Side-chain edits to a nanobody against a Micromonospora SH3 domain-containing protein

The site on this Micromonospora SH3 domain-containing protein poses a mixed chemical problem: aromatic and aliphatic side chains, which favor burial, lie beside acidic groups and exposed backbone, which need water or polar partners. The binder is a nanobody (VHH), with both chains numbered sequentially rather than by an antibody scheme. All structures and binding outcomes are predictions, untested by experiment.

Target sequence: MLSLTAAPAHASWHAANVGGSGVNVRDCYHPTNPPWPGTSCRLQATLAPGTAVHVVCQYVGELVNGDTIWDYIVYPGGEGYAADYYLDTHTTWYRMPWVDECDY

Starting nanobody: QVQLVESGGGLAKPGGSLRLSCVATGTLSSMTIKGWYRQAPGKDRELVAEIFVLGRTFYADSVKGRFTISRDDAKNAVYLQMSDLKSEDTAVYYCNIRDVEFSGGSFEMDDYWGQGTRVTVSS

This is the structural model for those sequences.
Amino acid sequence: MLSLTAAPAHASWHAANVGGSGVNVRDCYHPTNPPWPGTSCRLQATLAPGTAVHVVCQYVGELVNGDTIWDYIVYPGGEGYAADYYLDTHTTWYRMPWVDECDY
Amino acid sequence: QVQLVESGGGLAKPGGSLRLSCVATGTLSSMTIKGWYRQAPGKDRELVAEIFVLGRTFYADSVKGRFTISRDDAKNAVYLQMSDLKSEDTAVYYCNIRDVEFSGGSFEMDDYWGQGTRVTVSS
């Protein structure tokens, strides 16, 4: 009998909302492949304030307004990287210990 | 009700190739994240590969450059092309589909698993 519930334990992503400024969502793998998430990644979408998203994983990337954390999010219609500064995750300078680090 | 059916497992020699297929029956949303996990005897289940809604892929370090995940949404399918197989790849491989829906600001995710397909790599 194989266990179907072995613990990668984390299909649970961290729920968040886009803050009052909105947020740009970026494709960091096409057409370029920079060494970390940042504003040089291709703009994929812009999400309005209050948009519900889920953070799949986090990675250290370009410094944006004092925050080096970038989130790989799932949002209505897609997924991509967004600067954590613009989400209501309440973290700065470090990723949340309960959220996976991205395999960037 | 969604059911996943894996196929394509079997016996391979080192350096060989196999292609795993997983087809879902039933209705899925337009937002699915699909993947392959594996469990070797005496080990925990581990992520092998994942493909997101817009086609972004993630791979375990142990399979990068050797395995390729792909999807065919018209067929409700996800595939794993396995190349340059090694004895360490011997495991039961499980298809996973995470069916995501945003509804009026609410988030729902249903997590579907296949029954597994065995891959054995031995000389």
């Amino acid at each position: 009998m194989l266990s179907l519930t072995a613990a990668p334990a984390h299909a649970s992503w961290h729920a968040a909302n886009v803050g009052g400024s909105g947020v740009n969502v970026r494709d960091c793998y096409h057409p370029t492949n920079p060494p970390w998430p940042g504003t040089s990644c291709r703009l994929q979408a812009t999400l309005a304030p209050g948009t519900a998203v889920h953070v799949v994983c986090q990675y250290v990337g370009e410094l944006v307004n004092g925050d080096t954390i970038w989130d790989y999010i799932v949002y209505p219609g897609g997924e991509g990287y967004a600067a954590d500064y613009y989400l209501d995750t309440h973290t700065t300078w470090y990723r949340m210990p309960w959220v996976d680090e991205c395999d960037y | 009700q969604v059911q996943l059916v894996e196929s394509g497992g079997g016996l391979a020699k080192p350096g060989g190739s196999l292609r795993l297929s997983c087809v879902a029956t039933g209705t899925l949303s337009s937002m699915t994240i699909k993947g392959w996990y594996r469990q070797a005897p005496g080990k925990d289940r581990e992520l092998v590969a994942e493909i997101f809604v817009l086609g972004r892929t993630f791979y375990a370090d142990s399979v990068k450059g050797r395995f390729t995940i792909s999807r065919d949404d018209a067929k409700n399918a996800v595939y794993l092309q396995m190349s340059d197989l090694k004895s360490e790849d011997t495991a039961v491989y499980y298809c996973n589909i995470r069916d995501v829906e945003f509804s009026g600001g609410s988030f729902e995710m249903d997590d579907y698993w296949g029954q597994g397909t065995r891959v054995t790599v031995s000389s």

Initially, the binder's I33, R98, V100, F107 and M109 gather around target W13. Binder F52 and F58 meet target Y72, F102 covers the target's V74–P76 stretch, and the backbone of binder V53 and L54 hydrogen-bonds to target E79. Each trial is compared with the parent, the best design up to that point.

Trial 1. V100I/G105T seems, in the model, to enhance affinity. In CDR3, I100 rests against target W13 as the valine does, while position 105 makes no lasting contact as either residue. A larger nonpolar side chain or a stiffer loop might help, but the contacts do not explain the gain. Both edits are carried forward.

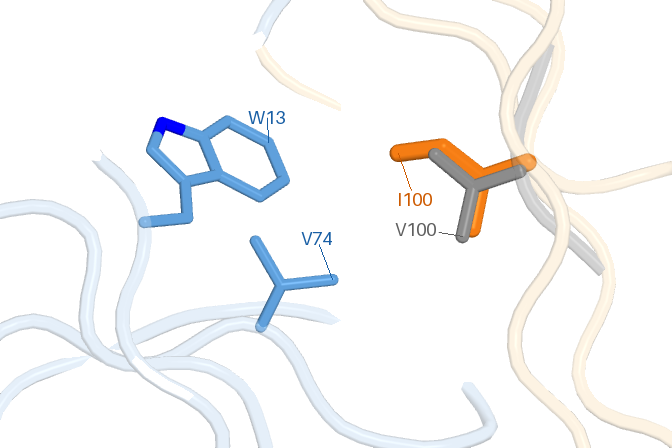
V100I near target W13 and V74, with the old side chain gray, the new one orange and target residues blue. These views use one predicted model apiece and draw its polar contacts as dashes; only those that persist from model to model count as bonds in the text.

Trial 2. The predicted effect of I33F/F52H/R98Y on affinity is strongly detrimental. In the parent, I33 (CDR1) lies against target W13, F52 (CDR2) meets target V56, Y72 and E79, and R98 (CDR3) grazes target H10 and W13. The variant cannot be placed reliably, so none of its new rings can be singled out. The parent stands.

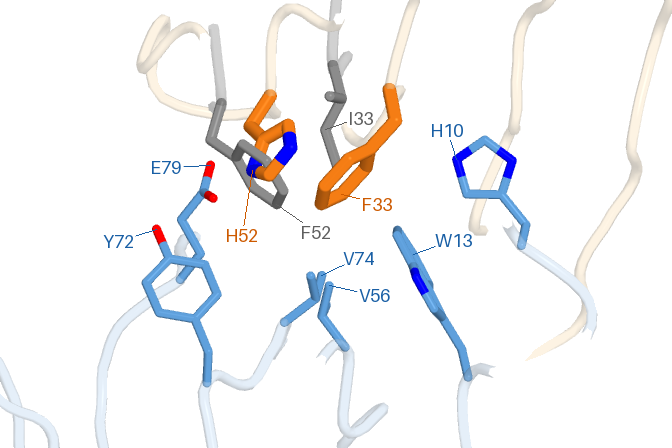
F52H and I33F with target H10, W13, V56, Y72, V74 and E79.

Trial 3. As far as predicted binding goes, I33R/F52W/F107L is highly detrimental. It puts a charge where I33 meets target W13, enlarges the ring beside target V56 and Y72, and removes the CDR3 ring lying against target W13 and H54. Any of these could disturb the fit, but no dependable complex emerges to show which. The edits are dropped.

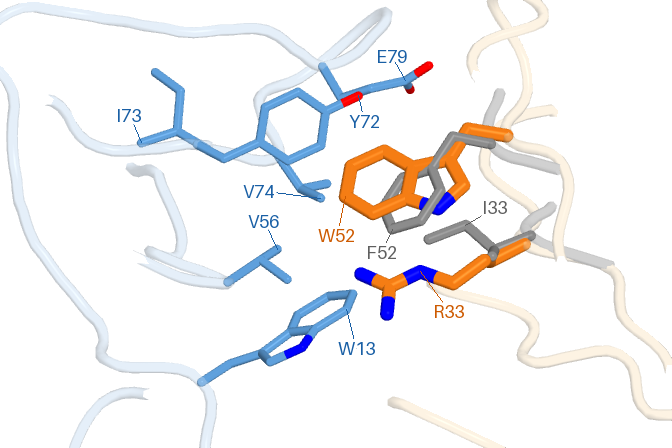
F52W and I33R superimposed on the parent's pose, with target W13, V56, Y72, I73, V74 and E79.

Trial 4. For V53P/R56K/I100V, the predicted direction of binding is steeply downward. The parent's V53 backbone hydrogen-bonds to target E79, R56 in the same CDR2 loop hydrogen-bonds to target Y29, and I100 touches target W13. The variant's placement is uncertain. Proline lacks an amide hydrogen and constrains the backbone, making V53P a plausible but unproven culprit. The parent is retained.

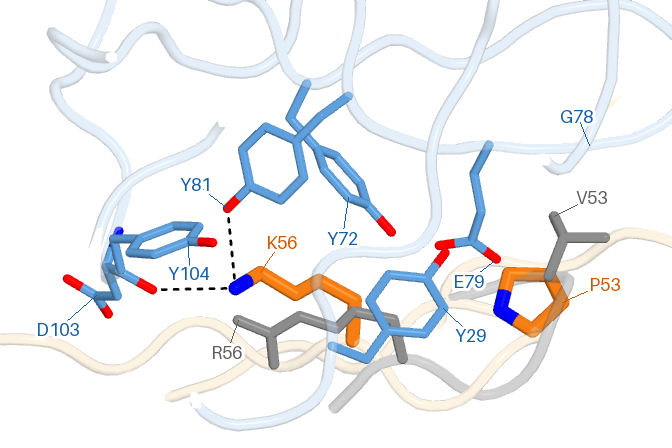
R56K and V53P with target Y29, Y72, G78, E79, Y81, D103 and Y104.

Trial 5. L54A/F102L/F107Q is predicted to diminish affinity greatly. It trims the CDR2 leucine beside target G78 and E79 and removes the CDR3 rings covering target A52 and V74–P76 (F102) and W13 and H54 (F107). No credible binding mode remains, perhaps because so much nonpolar surface disappears at once. None of the edits is kept.

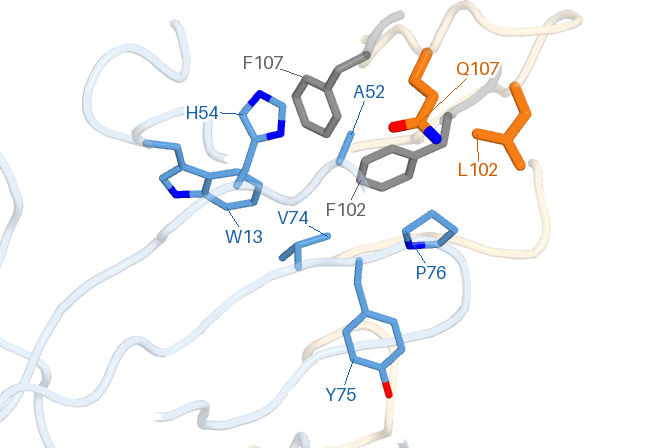
F102L and F107Q superimposed on the parent's pose, with target W13, A52, H54, V74, Y75 and P76.

Trial 6. No appreciable effect on affinity is expected from F102Y. The tyrosine preserves the ring's contacts with target A52 and V74–P76, reaches target V53 and H54, and hydrogen-bonds to the H54 side chain and the backbone of H54 and V74. These bonds may only repay the cost of stripping water from the hydroxyl. F102 stays.

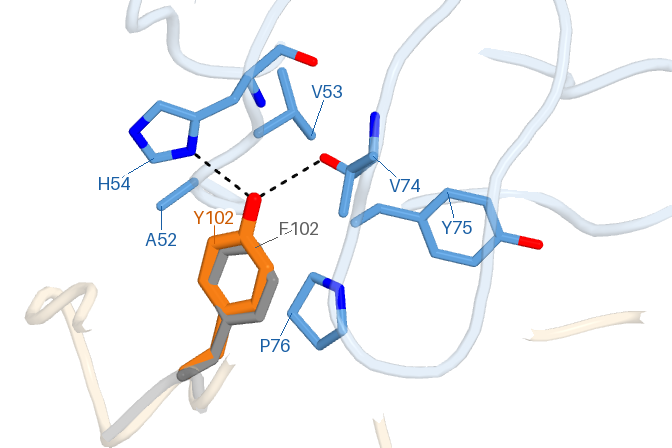
F102Y with target A52, V53, H54, V74, Y75 and P76.

Trial 7. For modelled binding to the target, F52T/F58I/F107V is highly beneficial. The nanobody settles into a different position. In CDR2, T52 gives up the phenylalanine's contacts with target V56 and Y72 but hydrogen-bonds to target E79, while position 58 moves from target Y72 to C57. In CDR3, position 107 exchanges target W13 and H54 for A15 and A52.

Elsewhere, binder I100 reaches target H54, the Y59 backbone hydrogen-bonds to target D103, and I33 leaves target W13. One like-charge pairing disappears (binder D61, target D103) and another appears (binder E50, target D100). Compact, β-branched side chains may let the binder seat better, although the credit belongs to the set. This variant becomes the parent.

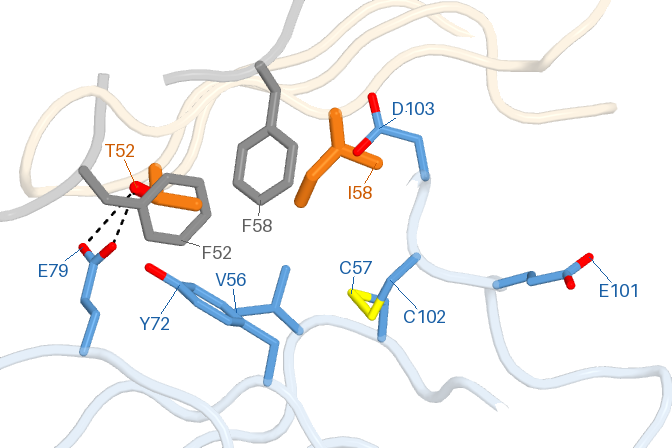
F52T and F58I with target V56, C57, Y72, E79, E101, C102 and D103.

Trial 8. For R56K alone, predicted binding moves upward. Arginine contacts target Y29 and Y72, hydrogen-bonding to Y29. Lysine keeps Y72 and instead hydrogen-bonds to target Y81 and the D103 backbone, acceptors that its compact amino group may fit better. The same edit accompanies the loss in trial 4, but with other edits and a different parent. Here it is adopted.

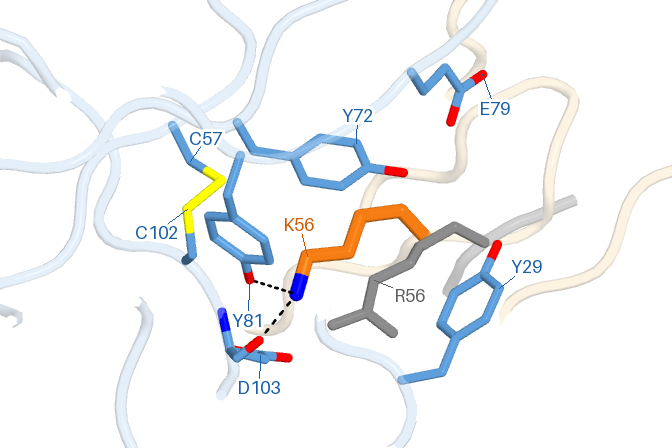
R56K with target Y29, C57, Y72, E79, Y81, C102 and D103.

Trial 9. E101N/S106T seems to leave computed affinity intact. CDR3 position 101 has no persistent target partner with or without its charge, and position 106 only brushes target A52 either way. Binder M31 gains contact with target P76, to no evident benefit. The parent is unchanged.

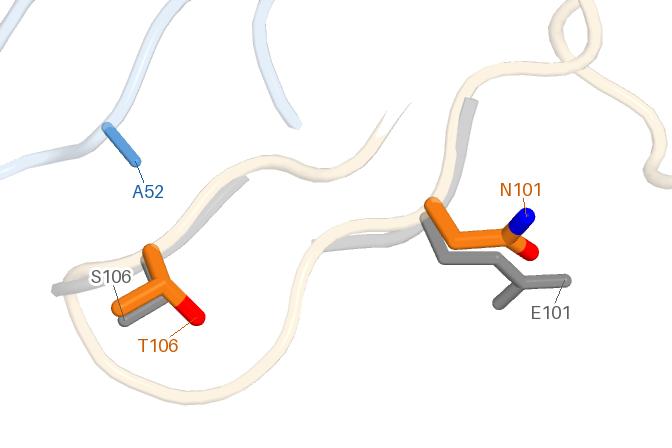
S106T and E101N with target A52.

Trial 10. The expected effect of T52P/F102D on affinity is severely detrimental. Proline removes the hydroxyl from a residue that hydrogen-bonds to target E79, and aspartate replaces the ring covering target A52, V53 and V74–P76 with a charge that is costly to bury. Either could account for the lack of a trustworthy complex. Both are discarded.

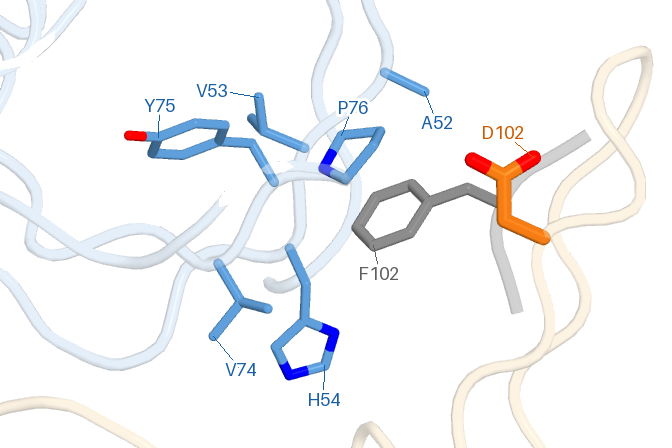
F102D superimposed on the parent's pose, with target A52, V53, H54, V74, Y75 and P76.

Trial 11. As far as predicted binding goes, T32N is neutral. Neither residue at this CDR1 position holds a target contact, which probably explains the tolerance. Neighboring M31 picks up target Y75 and P76 without a clear gain, and T32 is retained.

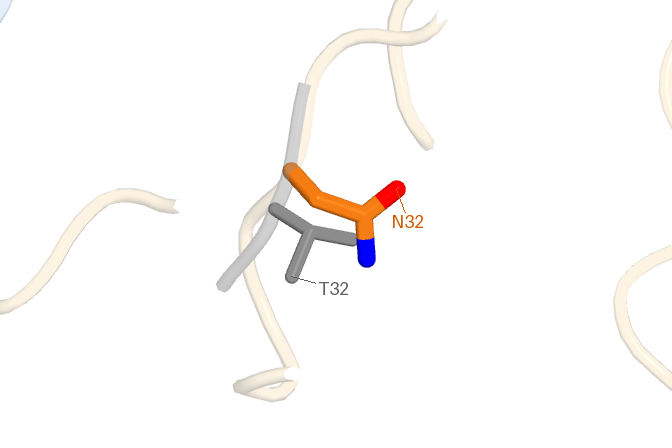
T32N, with no target residue close enough to be drawn.

Trial 12. For M31S, predicted binding shows no clear movement. Methionine only skims target V74–P76 and serine skims V74 alone, while binder M109 gains contact with target H10. This part of CDR1 appears peripheral, and the edit is not adopted.

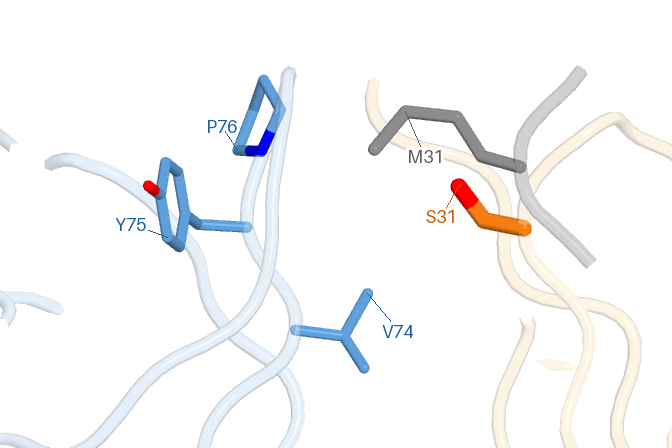
M31S with target V74, Y75 and P76.

Trial 13. S106T/V107F seems, by prediction, to diminish affinity. Position 106 still just grazes target A52. The restored F107 keeps target A15 and V53 and adds W13 and H54, but loses A52. Binder M109 also loses target H54, while I58 gains target D100. Since S106T is tolerated in trial 9, the ring is the likelier cause, perhaps by crowding M109 aside. The parent stands.

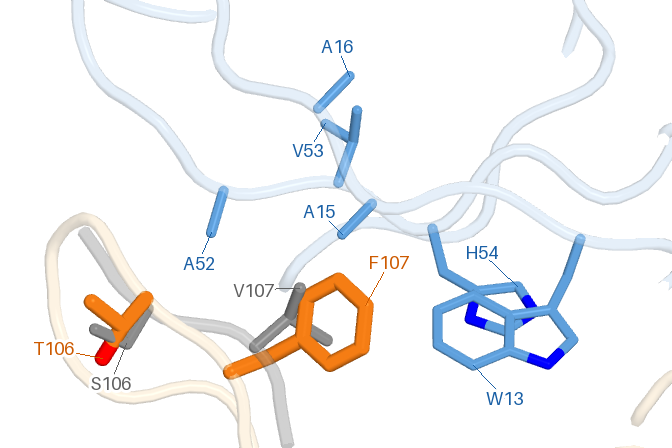
V107F and S106T with target W13, A15, A16, A52, V53 and H54.

Trial 14. The predicted effect of I100K on affinity is strongly detrimental. Isoleucine lies against target H54, whereas the lysine variant has no reliable placement. This isolated edit suggests that the spot needs a nonpolar side chain and tolerates a long, charged one poorly. I100 is kept.

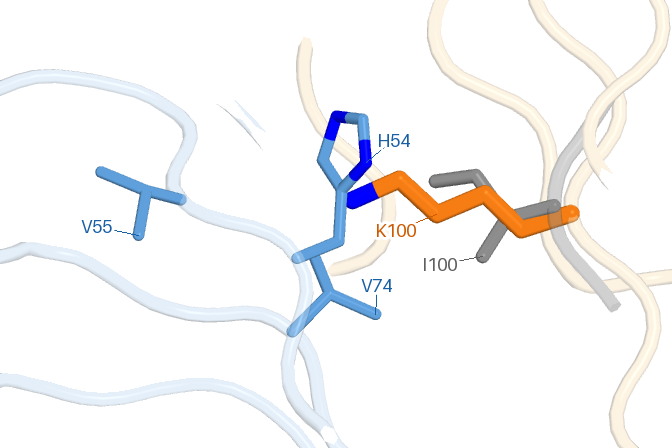
I100K superimposed on the parent's pose, with target H54, V55 and V74.

Trial 15. In terms of expected binding, R98L/G104Y is highly detrimental. The parent's R98 hydrogen-bonds to target H10 and H54 and leans on H10 and H14, while G104 lightly touches target A52. Leucine cannot make those side-chain bonds, and tyrosine may crowd or reshape CDR3. The variant's position is too uncertain to distinguish these explanations, and neither edit is kept.

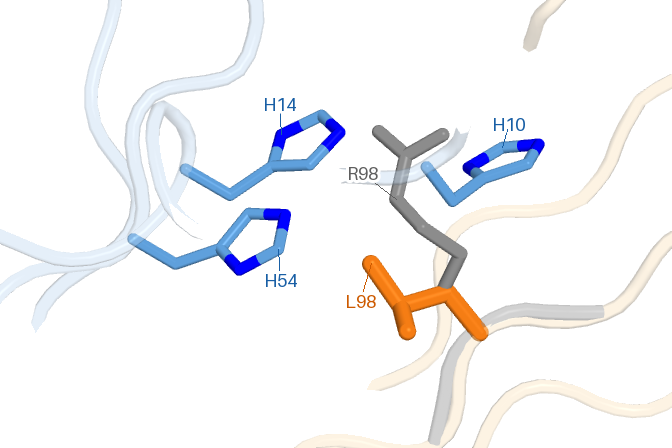
R98L superimposed on the parent's pose, with target H10, H14 and H54.

Trial 16. For T105I, predicted binding moves neither up nor down. The backbone hydrogen bond to target N17 survives, contact with target G50 is lost, and binder M31 gains target P76. Position 105 seems to act mainly through its backbone in this pose. T105 remains.

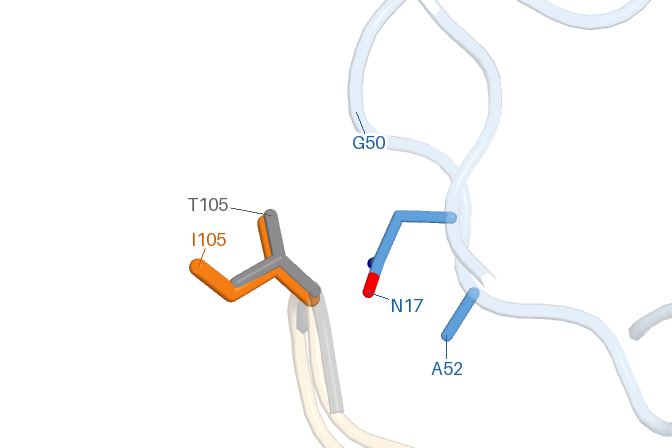
T105I with target N17, G50 and A52.

The best design overall comes from trial 8 and carries F52T/R56K/F58I/V100I/G105T/F107V. Its interface is modelled with confidence, and its predicted binding is far better than that of the starting nanobody.

Final nanobody: QVQLVESGGGLAKPGGSLRLSCVATGTLSSMTIKGWYRQAPGKDRELVAEITVLGKTIYADSVKGRFTISRDDAKNAVYLQMSDLKSEDTAVYYCNIRDIEFSGTSVEMDDYWGQGTRVTVSS

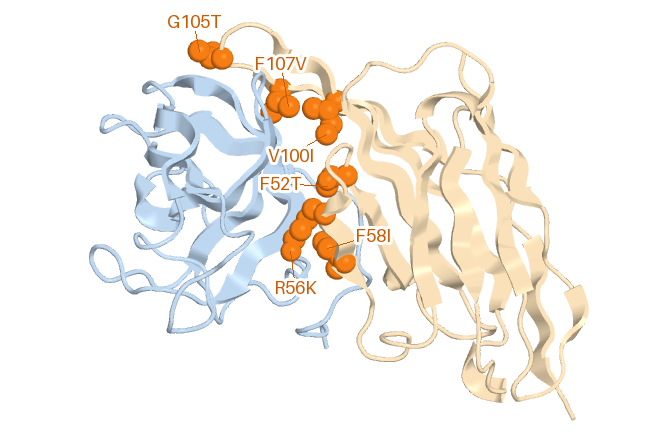
The whole final complex, with the target pale blue, the binder pale orange and side chains that differ from the start shown as orange spheres.

The predictions favor a CDR2 that offers the target hydrogen bonds: T52 and the backbone of positions 53 and 54 to target E79, and K56 to target Y81 and D103. Binder Y59 and framework K64 also engage D103, the latter through a salt bridge. Compact side chains are favored at binder positions 52, 58 and 107, though these are introduced only together.

In CDR3, the predictions favor nonpolar I100 against target H54, a phenylalanine or tyrosine at 102 over target V74–P76, and valine at 107 beside target A15 and A52. R98 appears worth keeping for its bonds to the target histidines. Binder positions 31, 32, 101, 105 and 106 tolerate the substitutions tried.

The clearest thing to avoid is lysine at binder position 100, followed by a ring at 107 in the final pose. Proline at 52 or 53, aspartate at 102 and leucine at 98 are suspect, but only on the evidence of combined edits. Extra contacts alone do not reliably improve predicted binding to this target.